Client: The target is a PD-(D/E)XK nuclease domain-containing protein from Bacteroides, and the sequence here may be only one domain of it. Target sequence: LPLIVYWMIVADFRKKKFFDKEFYPISLFYLGMTTLKDKFVTTLPNMTMRSVYMDYYNQLNKIEGNAQRYVPVYRHYDSNRSLEPLVQNYFEQYLGQFPAQVFDKINENFIRCSFYELVSRYLSSCYTFAIEQNNSVGRSDFEMTGIPGTDYYTDDRVVEFKYYCMKEAEKMLALSEPLPEHVEQVKRYGEDTKKKFPNYNVRTYVVYICANKGWKCWEV
The binder is a minibinder of 63 residues. Starting design: SGEPVSEKDLQEILEFMDSFAKEFNADPEIVRLMKELVKKLAGNSDDVELAVRMFIILVLSNQ

The predicted pose of the binder on its target:
Amino acid sequence: LPLIVYWMIVADFRKKKFFDKEFYPISLFYLGMTTLKDKFVTTLPNMTMRSVYMDYYNQLNKIEGNAQRYVPVYRHYDSNRSLEPLVQNYFEQYLGQFPAQVFDKINENFIRCSFYELVSRYLSSCYTFAIEQNNSVGRSDFEMTGIPGTDYYTDDRVVEFKYYCMKEAEKMLALSEPLPEHVEQVKRYGEDTKKKFPNYNVRTYVVYICANKGWKCWEV
Amino acid sequence: SGEPVSEKDLQEILEFMDSFAKEFNADPEIVRLMKELVKKLAGNSDDVELAVRMFIILVLSNQ
Repeated sequence: LPLIVYWMIVADFRKKKFFDKEFYPISLFYLGMTTLKDKFVTTLPNMTMRSVYMDYYNQLNKIEGNAQRYVPVYRHYDSNRSLEPLVQNYFEQYLGQFPAQVFDKINENFIRCSFYELVSRYLSSCYTFAIEQNNSVGRSDFEMTGIPGTDYYTDDRVVEFKYYCMKEAEKMLALSEPLPEHVEQVKRYGEDTKKKFPNYNVRTYVVYICANKGWKCWEV
Repeated sequence: SGEPVSEKDLQEILEFMDSFAKEFNADPEIVRLMKELVKKLAGNSDDVELAVRMFIILVLSNQ
């Protein structure tokens, strides 16, 4: 087996660091199927190589692949910079490709990671991302922070994701507003971000993905 | 980009998926369903790439 694959299995990497910027080169090998020839390269990316692979990953938002599914929505993002159209597109075009039986096999961690994978294809030149797994430690699931020197400087978006299985889907889709504890959680994270970045305009969201039946997205 | 995936490339992708699944002890039903999806999408390489990325994330998120 390739050394990179064994390293990913043994370390905490696969549980916490798959989407960490420091480890993006390894993640890009797993996600970069269009460049694979036969097998993974046996050489681990070193610190010098990380910037090369990070540039490759950031250029993914220029890939014309899947253009009919995604580009129109991301092209219109600047009109109000709301995440709701991006969540709708993610549910309908990304998750909508799965066979129905897969929805018994996914979880909140998958939602967070796959939403990041999609959004970063198109917005990684505009924002940096922070993604937290096992959110019991009180960190936000997902944050986008506008990069200084871009038109997105001072934008910040904080999202609390929840995944509900088929059994719970109808109940959660019937809600006209998110559960109060989810609102309180994401607003606390938003206030923490405002303290760290006082010049940023922070917008906070609660997002429910309810199996393959629907979604809810509230800016709160 | 967006072109049909050659039969050779498709077989290499399916073999990669099997090898990846073995490495991470993936749920066999996930592997079966996602390989079927990749085969159905073989007419467009961009769709295949996305499906394989979805497969990788799905397997890793269940660890």
What kind of protein is this target, and where does the binder sit on it?

Consultant: PD-(D/E)XK is a large family of folds best known for enzymes that cut nucleic acids. Everything discussed here, structures and changes in binding alike, is computed; nothing has been measured in a laboratory.

The modelled site combines helices and loops of the target. Phe98, Pro99, Val102, Ile106 and Phe110 offer nonpolar surface, while Arg69, Lys105, Glu117 and Arg121 bring charge, and Tyr70, Tyr94, Gln97 and Asn107 can hydrogen-bond. The binder meets this surface mainly with its helices 2 and 3. In the starting model, its Leu58 rests against the target's Ile106 and Phe110, its Ile57 against Phe110, Ser114 and Glu117, and its Asp27 and Arg53 form salt bridges with Lys105 and Glu117.

Client: Start with Asn62, near the end of the binder's helix 3. What does Asn62→Gln do to binding?

Consultant: Nothing notable is predicted; binding holds steady, so the starting design remains the running best. Asn62 hydrogen-bonds to the backbone of the target's Lys105 and also to Asn107. Gln62 keeps the first bond and loses the second, while the pose shifts. Both side chains end in an amide, which may be why the change is tolerated.

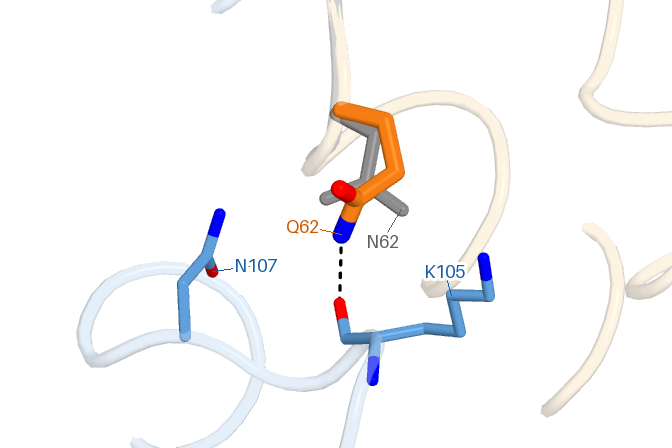
Asn62→Gln, with the old binder laid onto the new pose: old side chain gray, new one orange, and the target's Lys105 and Asn107 blue. In every panel, a dashed line is a polar contact in that particular model; the text counts only contacts that most of the models share.

Client: Now Leu58, also on helix 3. If the binder carried Leu58→Tyr, would its binding to the target get stronger?

Consultant: No, it is predicted to weaken greatly, and the substitution is dropped. Leu58 lies against the target's Ile106 and Phe110. With Tyr58 the model gives no trustworthy placement, so there are no new contacts to interpret. Tyrosine is larger than leucine and carries a polar hydroxyl, and either feature could be the problem.

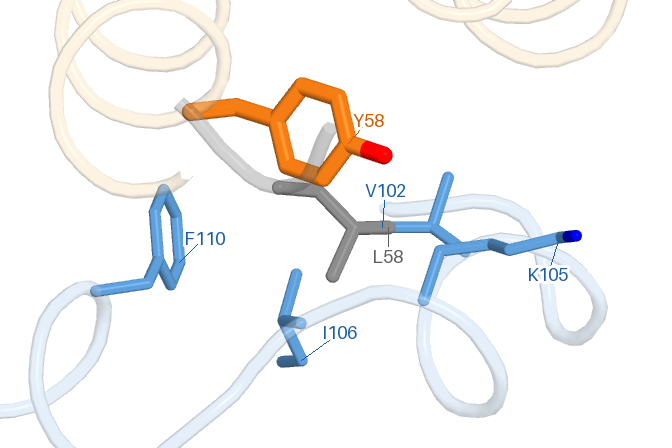
Close-up of Leu58→Tyr, with the target's Val102, Lys105, Ile106 and Phe110.

Client: Asn25 is in a loop of the binder. Could Asn25→Asp give the binder a tighter hold on the target?

Consultant: No, the predicted hold stays similar, and the running best is unchanged. Neither Asn25 nor Asp25 keeps a steady contact with the target, so the added negative charge has no clear partner. The pose shifts, and the binder's Leu37 comes to rest on the target's Pro99, with no notable effect on the prediction.

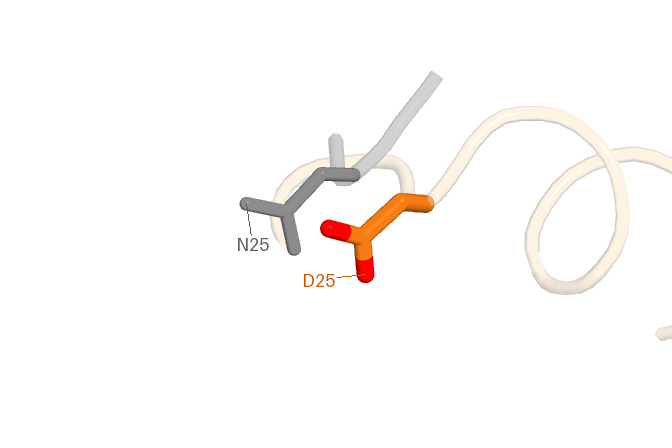
Close-up of Asn25→Asp, where no target residue is close enough to be drawn.

Client: Ile30 is on helix 2, against the target's Lys105. Is the Ile30→Val variant worse at binding the target than the running best?

Consultant: No, it is predicted to be equivalent, and it is not carried forward. Val30 still lies against Lys105, although the pose shifts. Valine is only slightly smaller than isoleucine and equally nonpolar, which probably explains the small effect.

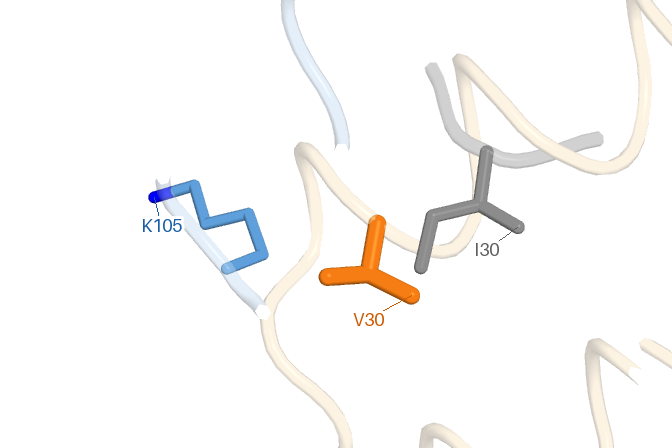
Close-up of Ile30→Val beside the target's Lys105.

Client: Leu41, on helix 2, has no steady contact with the target. How is the thermodynamic favourability of binding affected by Leu41→Lys?

Consultant: It is predicted to go up by a large margin, and this variant becomes the running best. Lys41 hydrogen-bonds to the target's Gln97, which Leu41 could not do with its nonpolar side chain. The pose also shifts, and the binder's Met54 now touches Gln97. The new polar contact plausibly contributes to the gain.

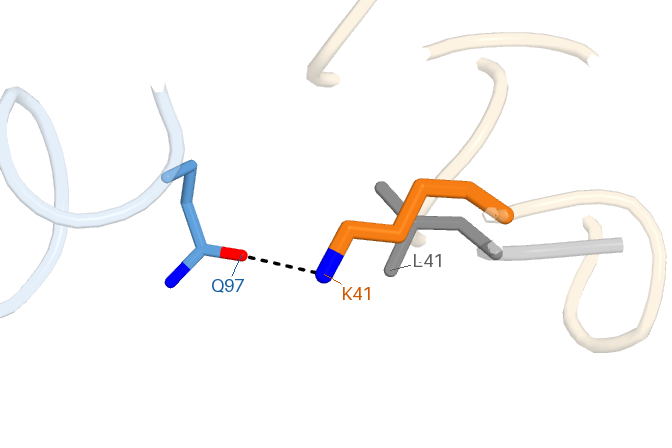
Close-up of Leu41→Lys with the target's Gln97.

Client: With Lys41 in place, return to Leu58, which now rests on the target's Phe110. Is this binder a worse binder after Leu58→Gln than the running best is?

Consultant: Yes, it is predicted to bind worse, so Leu58 stays. Gln58 still touches Phe110 and even adds a hydrogen bond to the backbone of Lys105. Elsewhere, the binder's Asp27 and Ile30 gain contacts with Lys105 and Val102, while Met54 loses Gln97. The likely cost is placing a polar side chain against a largely nonpolar patch, which the new hydrogen bond does not appear to repay.

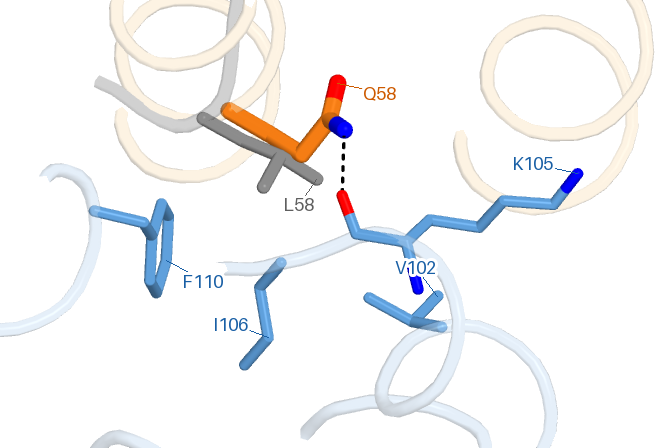
Close-up of Leu58→Gln, with the target's Val102, Lys105, Ile106 and Phe110.

Client: Arg53 is in the middle of helix 3. What does Arg53→Phe do to binding?

Consultant: It is predicted to weaken binding severely, and Arg53 is retained. Arg53 forms a salt bridge with the target's Glu117 and hydrogen-bonds to Tyr57 and Asn61, despite lying near the like-charged Arg121. Phe53 only rests against Glu117. An uncharged ring cannot replace the salt bridge, which probably accounts for part of the loss. The pose shifts as well, and the binder's Leu50 loses its contact with Tyr94.

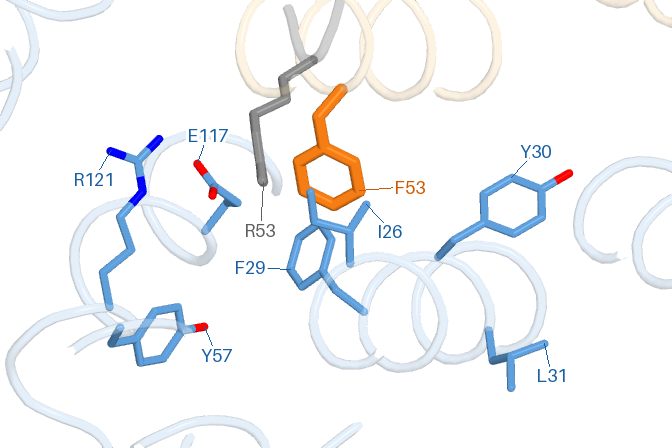
Close-up of Arg53→Phe, with target residues including Tyr57, Glu117 and Arg121.

Client: Leu50 is on helix 3 too, against the target's Asn66 and Tyr94. If the binder carried Leu50→Glu, would its binding to the target get stronger?

Consultant: Yes, it is predicted to get much stronger, and this variant, which also carries Lys41, becomes the running best. Glu50 forms salt bridges with the target's Arg69 and Arg121 and hydrogen-bonds to Tyr70 and Gln97. It keeps the contact with Asn66 and gives up the one with Tyr94. A negative side chain between two arginines is a natural match in charge, and that is the likely source of the gain.

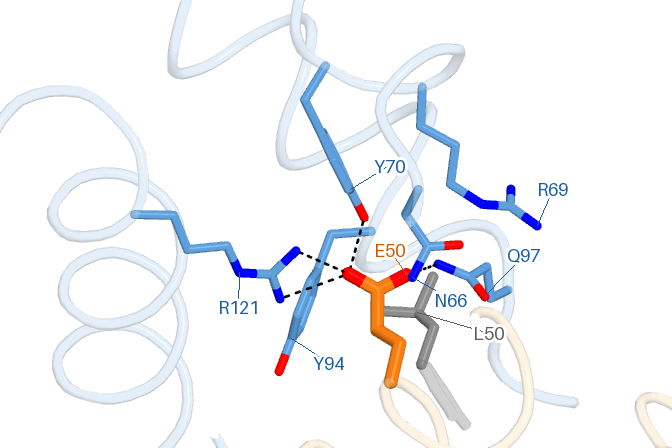
Close-up of Leu50→Glu, with the target's Asn66, Arg69, Tyr70, Tyr94, Gln97 and Arg121.

Client: Phe24, on helix 1, makes only a glancing contact with the target's Leu36 and Phe40. Could Phe24→Tyr give the binder a tighter hold on the target?

Consultant: No, the hold is predicted to stay similar, and Phe24 remains. Tyr24 lies against the target's Arg14 instead, in a shifted pose. One marginal contact seems to have been exchanged for another at the edge of the interface.

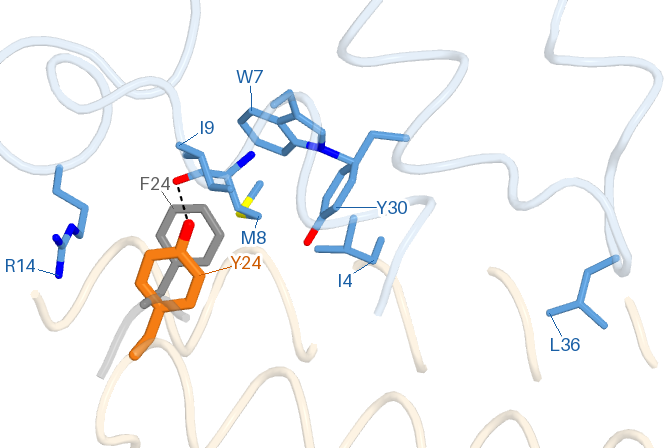
Close-up of Phe24→Tyr, with target residues including Arg14, Tyr30 and Leu36.

Client: Arg32 is on helix 2, with no steady target contact. Is the Arg32→Tyr variant worse at binding the target than the running best?

Consultant: No, it is predicted to be equivalent, and the running best stands. Tyr32 finds no steady contact either. With the shifted pose, the binder's Glu29 forms a salt bridge with the target's Lys105 and Glu50 hydrogen-bonds to Asn66, yet the prediction does not improve. The contacts do not explain why.

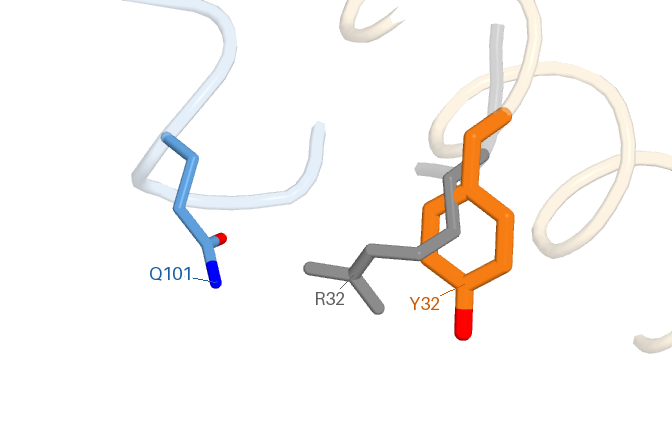
Close-up of Arg32→Tyr near the target's Gln101.

Client: Ile56, on helix 3, also lacks a steady target contact. How is the thermodynamic favourability of binding affected by Ile56→Tyr?

Consultant: It is predicted to be unaffected, so the substitution is not adopted. Tyr56 only grazes the target's Phe18, and the pose shifts. The larger aromatic ring gains too little contact to suggest a benefit.

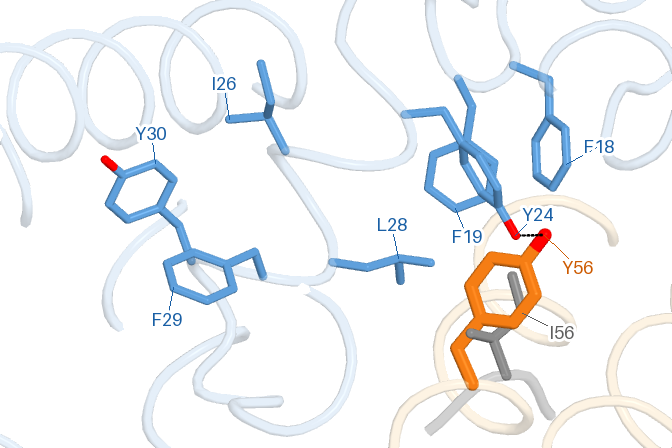
Close-up of Ile56→Tyr, with target residues including Phe18, Phe19 and Tyr30.

Client: Leu33, on helix 2, rests against the target's Gln101 and Val102. Is this binder a worse binder after Leu33→Gln than the running best is?

Consultant: No, it is predicted to bind about the same, and Leu33 is kept. Gln33 holds both contacts and adds one with Pro99 as the pose shifts. The neighbourhood mixes polar Gln101 with nonpolar Val102, which may be why either side chain is accepted.

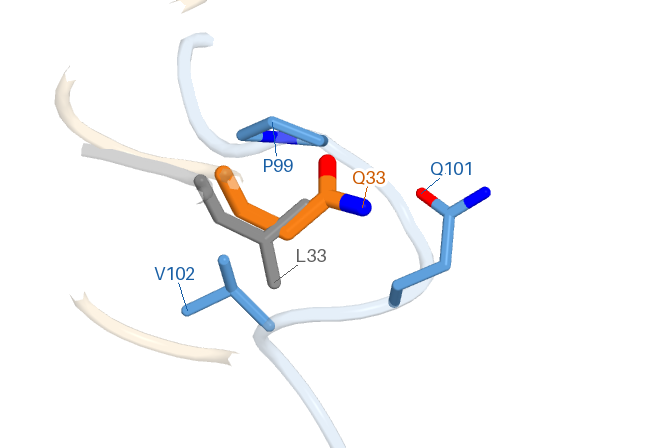
Close-up of Leu33→Gln, with the target's Pro99, Gln101 and Val102.

Client: Ile57, on helix 3, touches the target's Phe110, Cys113, Ser114 and Glu117. What does Ile57→Asp do to binding?

Consultant: It is predicted to weaken binding, and Ile57 stays. Asp57 gives up all the packing contacts and gains a hydrogen bond to Tyr94, but its negative charge sits near that of Glu117. Losing nonpolar contact while adding like charge is a reasonable explanation. The shifted pose also costs the binder's Asp47 its salt bridge with Arg69 and Lys41 its contact with Gln97, so the loss may not be purely local.

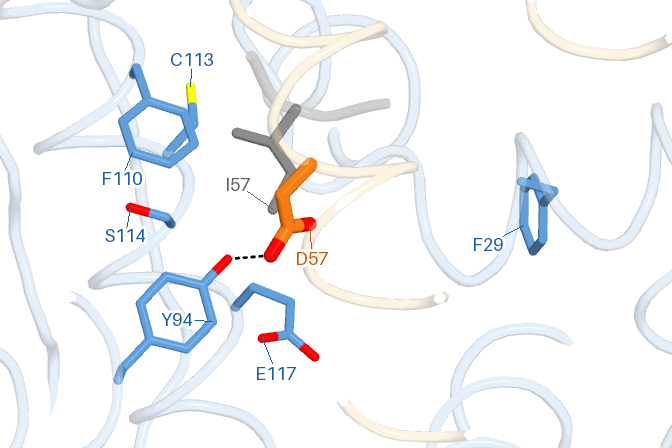
Close-up of Ile57→Asp, with target residues including Tyr94, Phe110, Ser114 and Glu117.

Client: Glu29, on helix 2, rests against the target's Lys105. If the binder carried Glu29→Tyr, would its binding to the target get stronger?

Consultant: No, it is predicted to stay about the same, and the running best is unchanged. Tyr29 keeps the contact with Lys105 and adds one with Gln101, in a shifted pose. The larger side chain reaches more of the target, perhaps offsetting the loss of a negative charge near lysine.

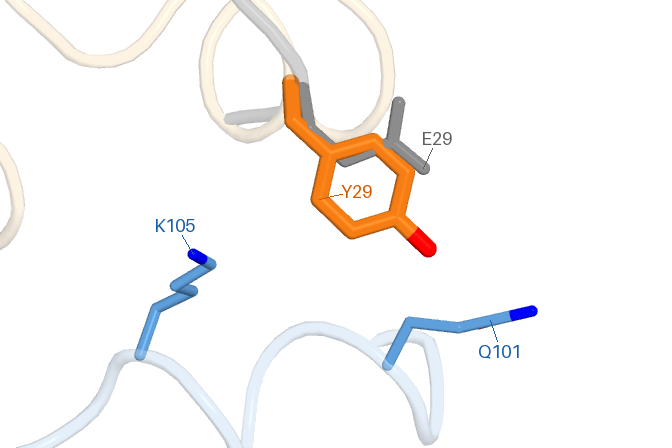
Close-up of Glu29→Tyr, with the target's Gln101 and Lys105.

Client: Ser45, at helix 3, has no steady target contact. Could Ser45→Tyr give the binder a tighter hold on the target?

Consultant: No, the hold is predicted to stay similar, and Ser45 remains. Tyr45 does reach the target's Lys15 and Phe19, and the pose shifts. New contacts alone do not guarantee a better prediction, and these do not show what offsets them.

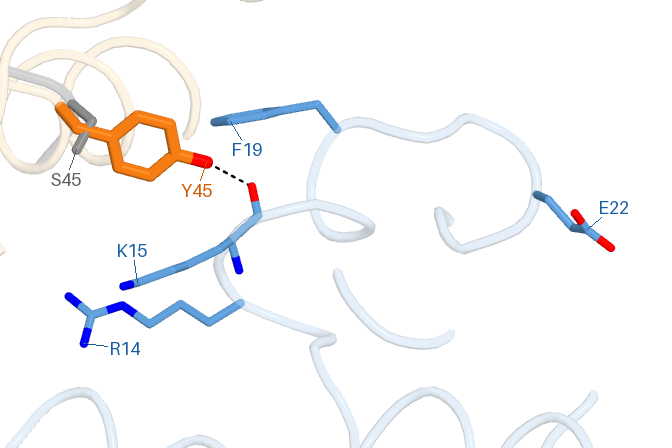
Close-up of Ser45→Tyr, with the target's Arg14, Lys15, Phe19 and Glu22.

Client: Back to Ile30 on helix 2, still against the target's Lys105. Is the Ile30→Leu variant worse at binding the target than the running best?

Consultant: No, it is predicted to be equivalent, so Ile30 stays. Leu30 keeps Lys105 and also touches Val102, while the binder's Leu58 gains Phe98 in the shifted pose. Isoleucine and leucine are alike in size and polarity, which fits the flat result, as it does for valine here.

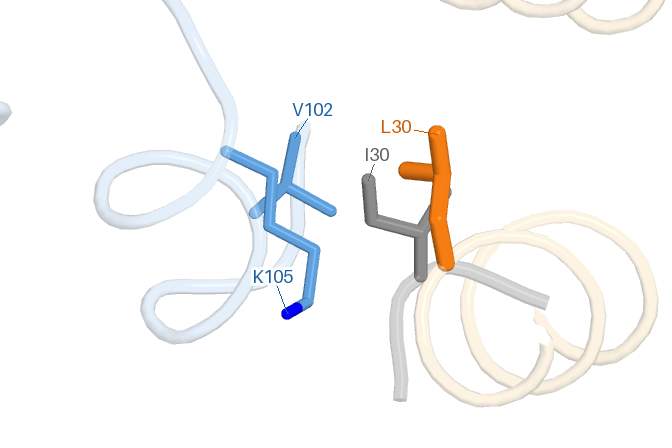
Close-up of Ile30→Leu, with the target's Val102 and Lys105.

Client: And Phe24 on helix 1 again. How is the thermodynamic favourability of binding affected by Phe24→Trp?

Consultant: It is predicted to be unaffected, and Phe24 is kept. Trp24 has no steady contact with the target, so even the slight touch on Leu36 and Phe40 is gone. That touch probably contributed little.

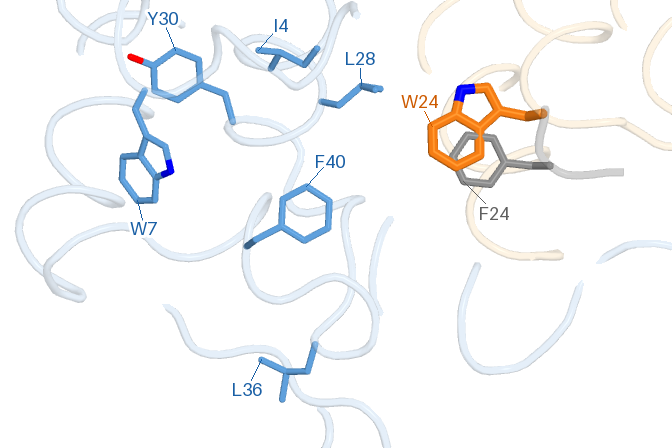
Close-up of Phe24→Trp, with target residues including Trp7, Leu36 and Phe40.

Client: Glu12 is on helix 1, with no steady target contact. Is this binder a worse binder after Glu12→Val than the running best is?

Consultant: No, it is predicted to bind about the same, and the substitution is not carried forward. Val12 makes no steady contact either, though the pose shifts. Swapping a charged side chain for a nonpolar one probably matters little where neither meets the target.

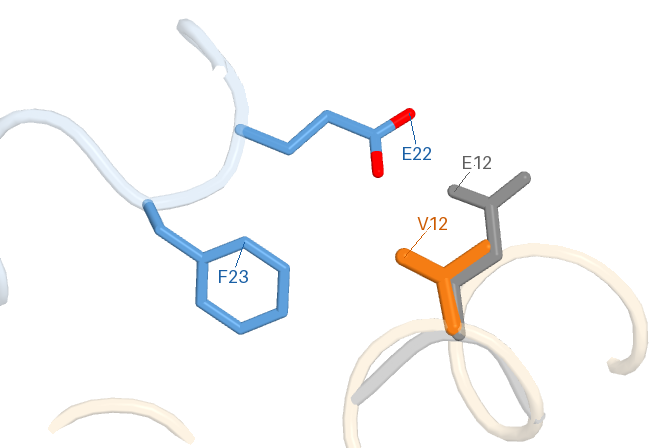
Close-up of Glu12→Val, with the old binder laid onto the new pose and the target's Glu22 and Phe23 drawn.

Client: Which design is the overall best, then?

Consultant: The one carrying Leu41→Lys/Leu50→Glu, predicted to bind far better than the starting design. Final design: SGEPVSEKDLQEILEFMDSFAKEFNADPEIVRLMKELVKKKAGNSDDVEEAVRMFIILVLSNQ

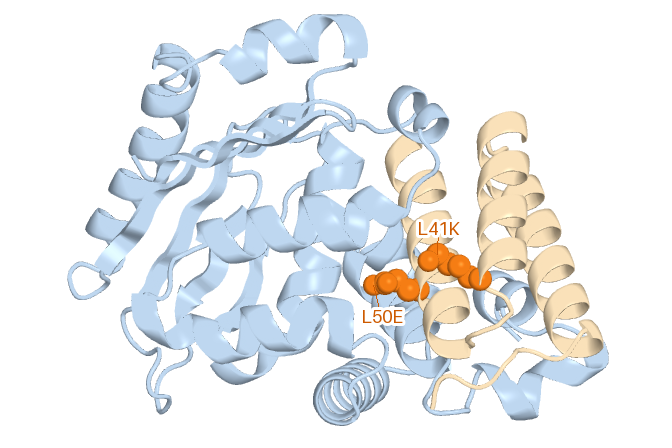
The whole final complex, target pale blue and binder pale orange, with the side chains that differ from the start, Lys41 and Glu50, as orange spheres.

Client: What does this target want from a binder?

Consultant: The predictions favor matching each part of the surface in kind, mostly from helix 3, with support from helix 2. Position 50 favors an acid, which can pair with the target's Arg69 and Arg121. Position 41 favors a lysine that can hydrogen-bond to Gln97. Position 53 favors arginine, facing Glu117; the aromatic replacement is predicted to be very costly.

Positions 57 and 58 favor nonpolar side chains around Phe110. Aspartate at 57 is predicted to hurt, as are glutamine and, far more, tyrosine at 58, so acid, polar amide or extra bulk there is best avoided.

Other positions are more forgiving. Position 30 accepts isoleucine, valine or leucine beside Lys105, position 33 accepts leucine or glutamine, and position 62 accepts either amide. Asp27, Met54 and Ser61 also touch the target in the final model, but no substitution tests them. Changes at the margins, at positions 12, 24, 25, 32, 45 and 56, are predicted to alter little, even when they add a contact. The two large predicted gains both come from replacing a leucine with a charged side chain that finds polar or oppositely charged partners on the target. Whether any of these designs truly binds remains unknown.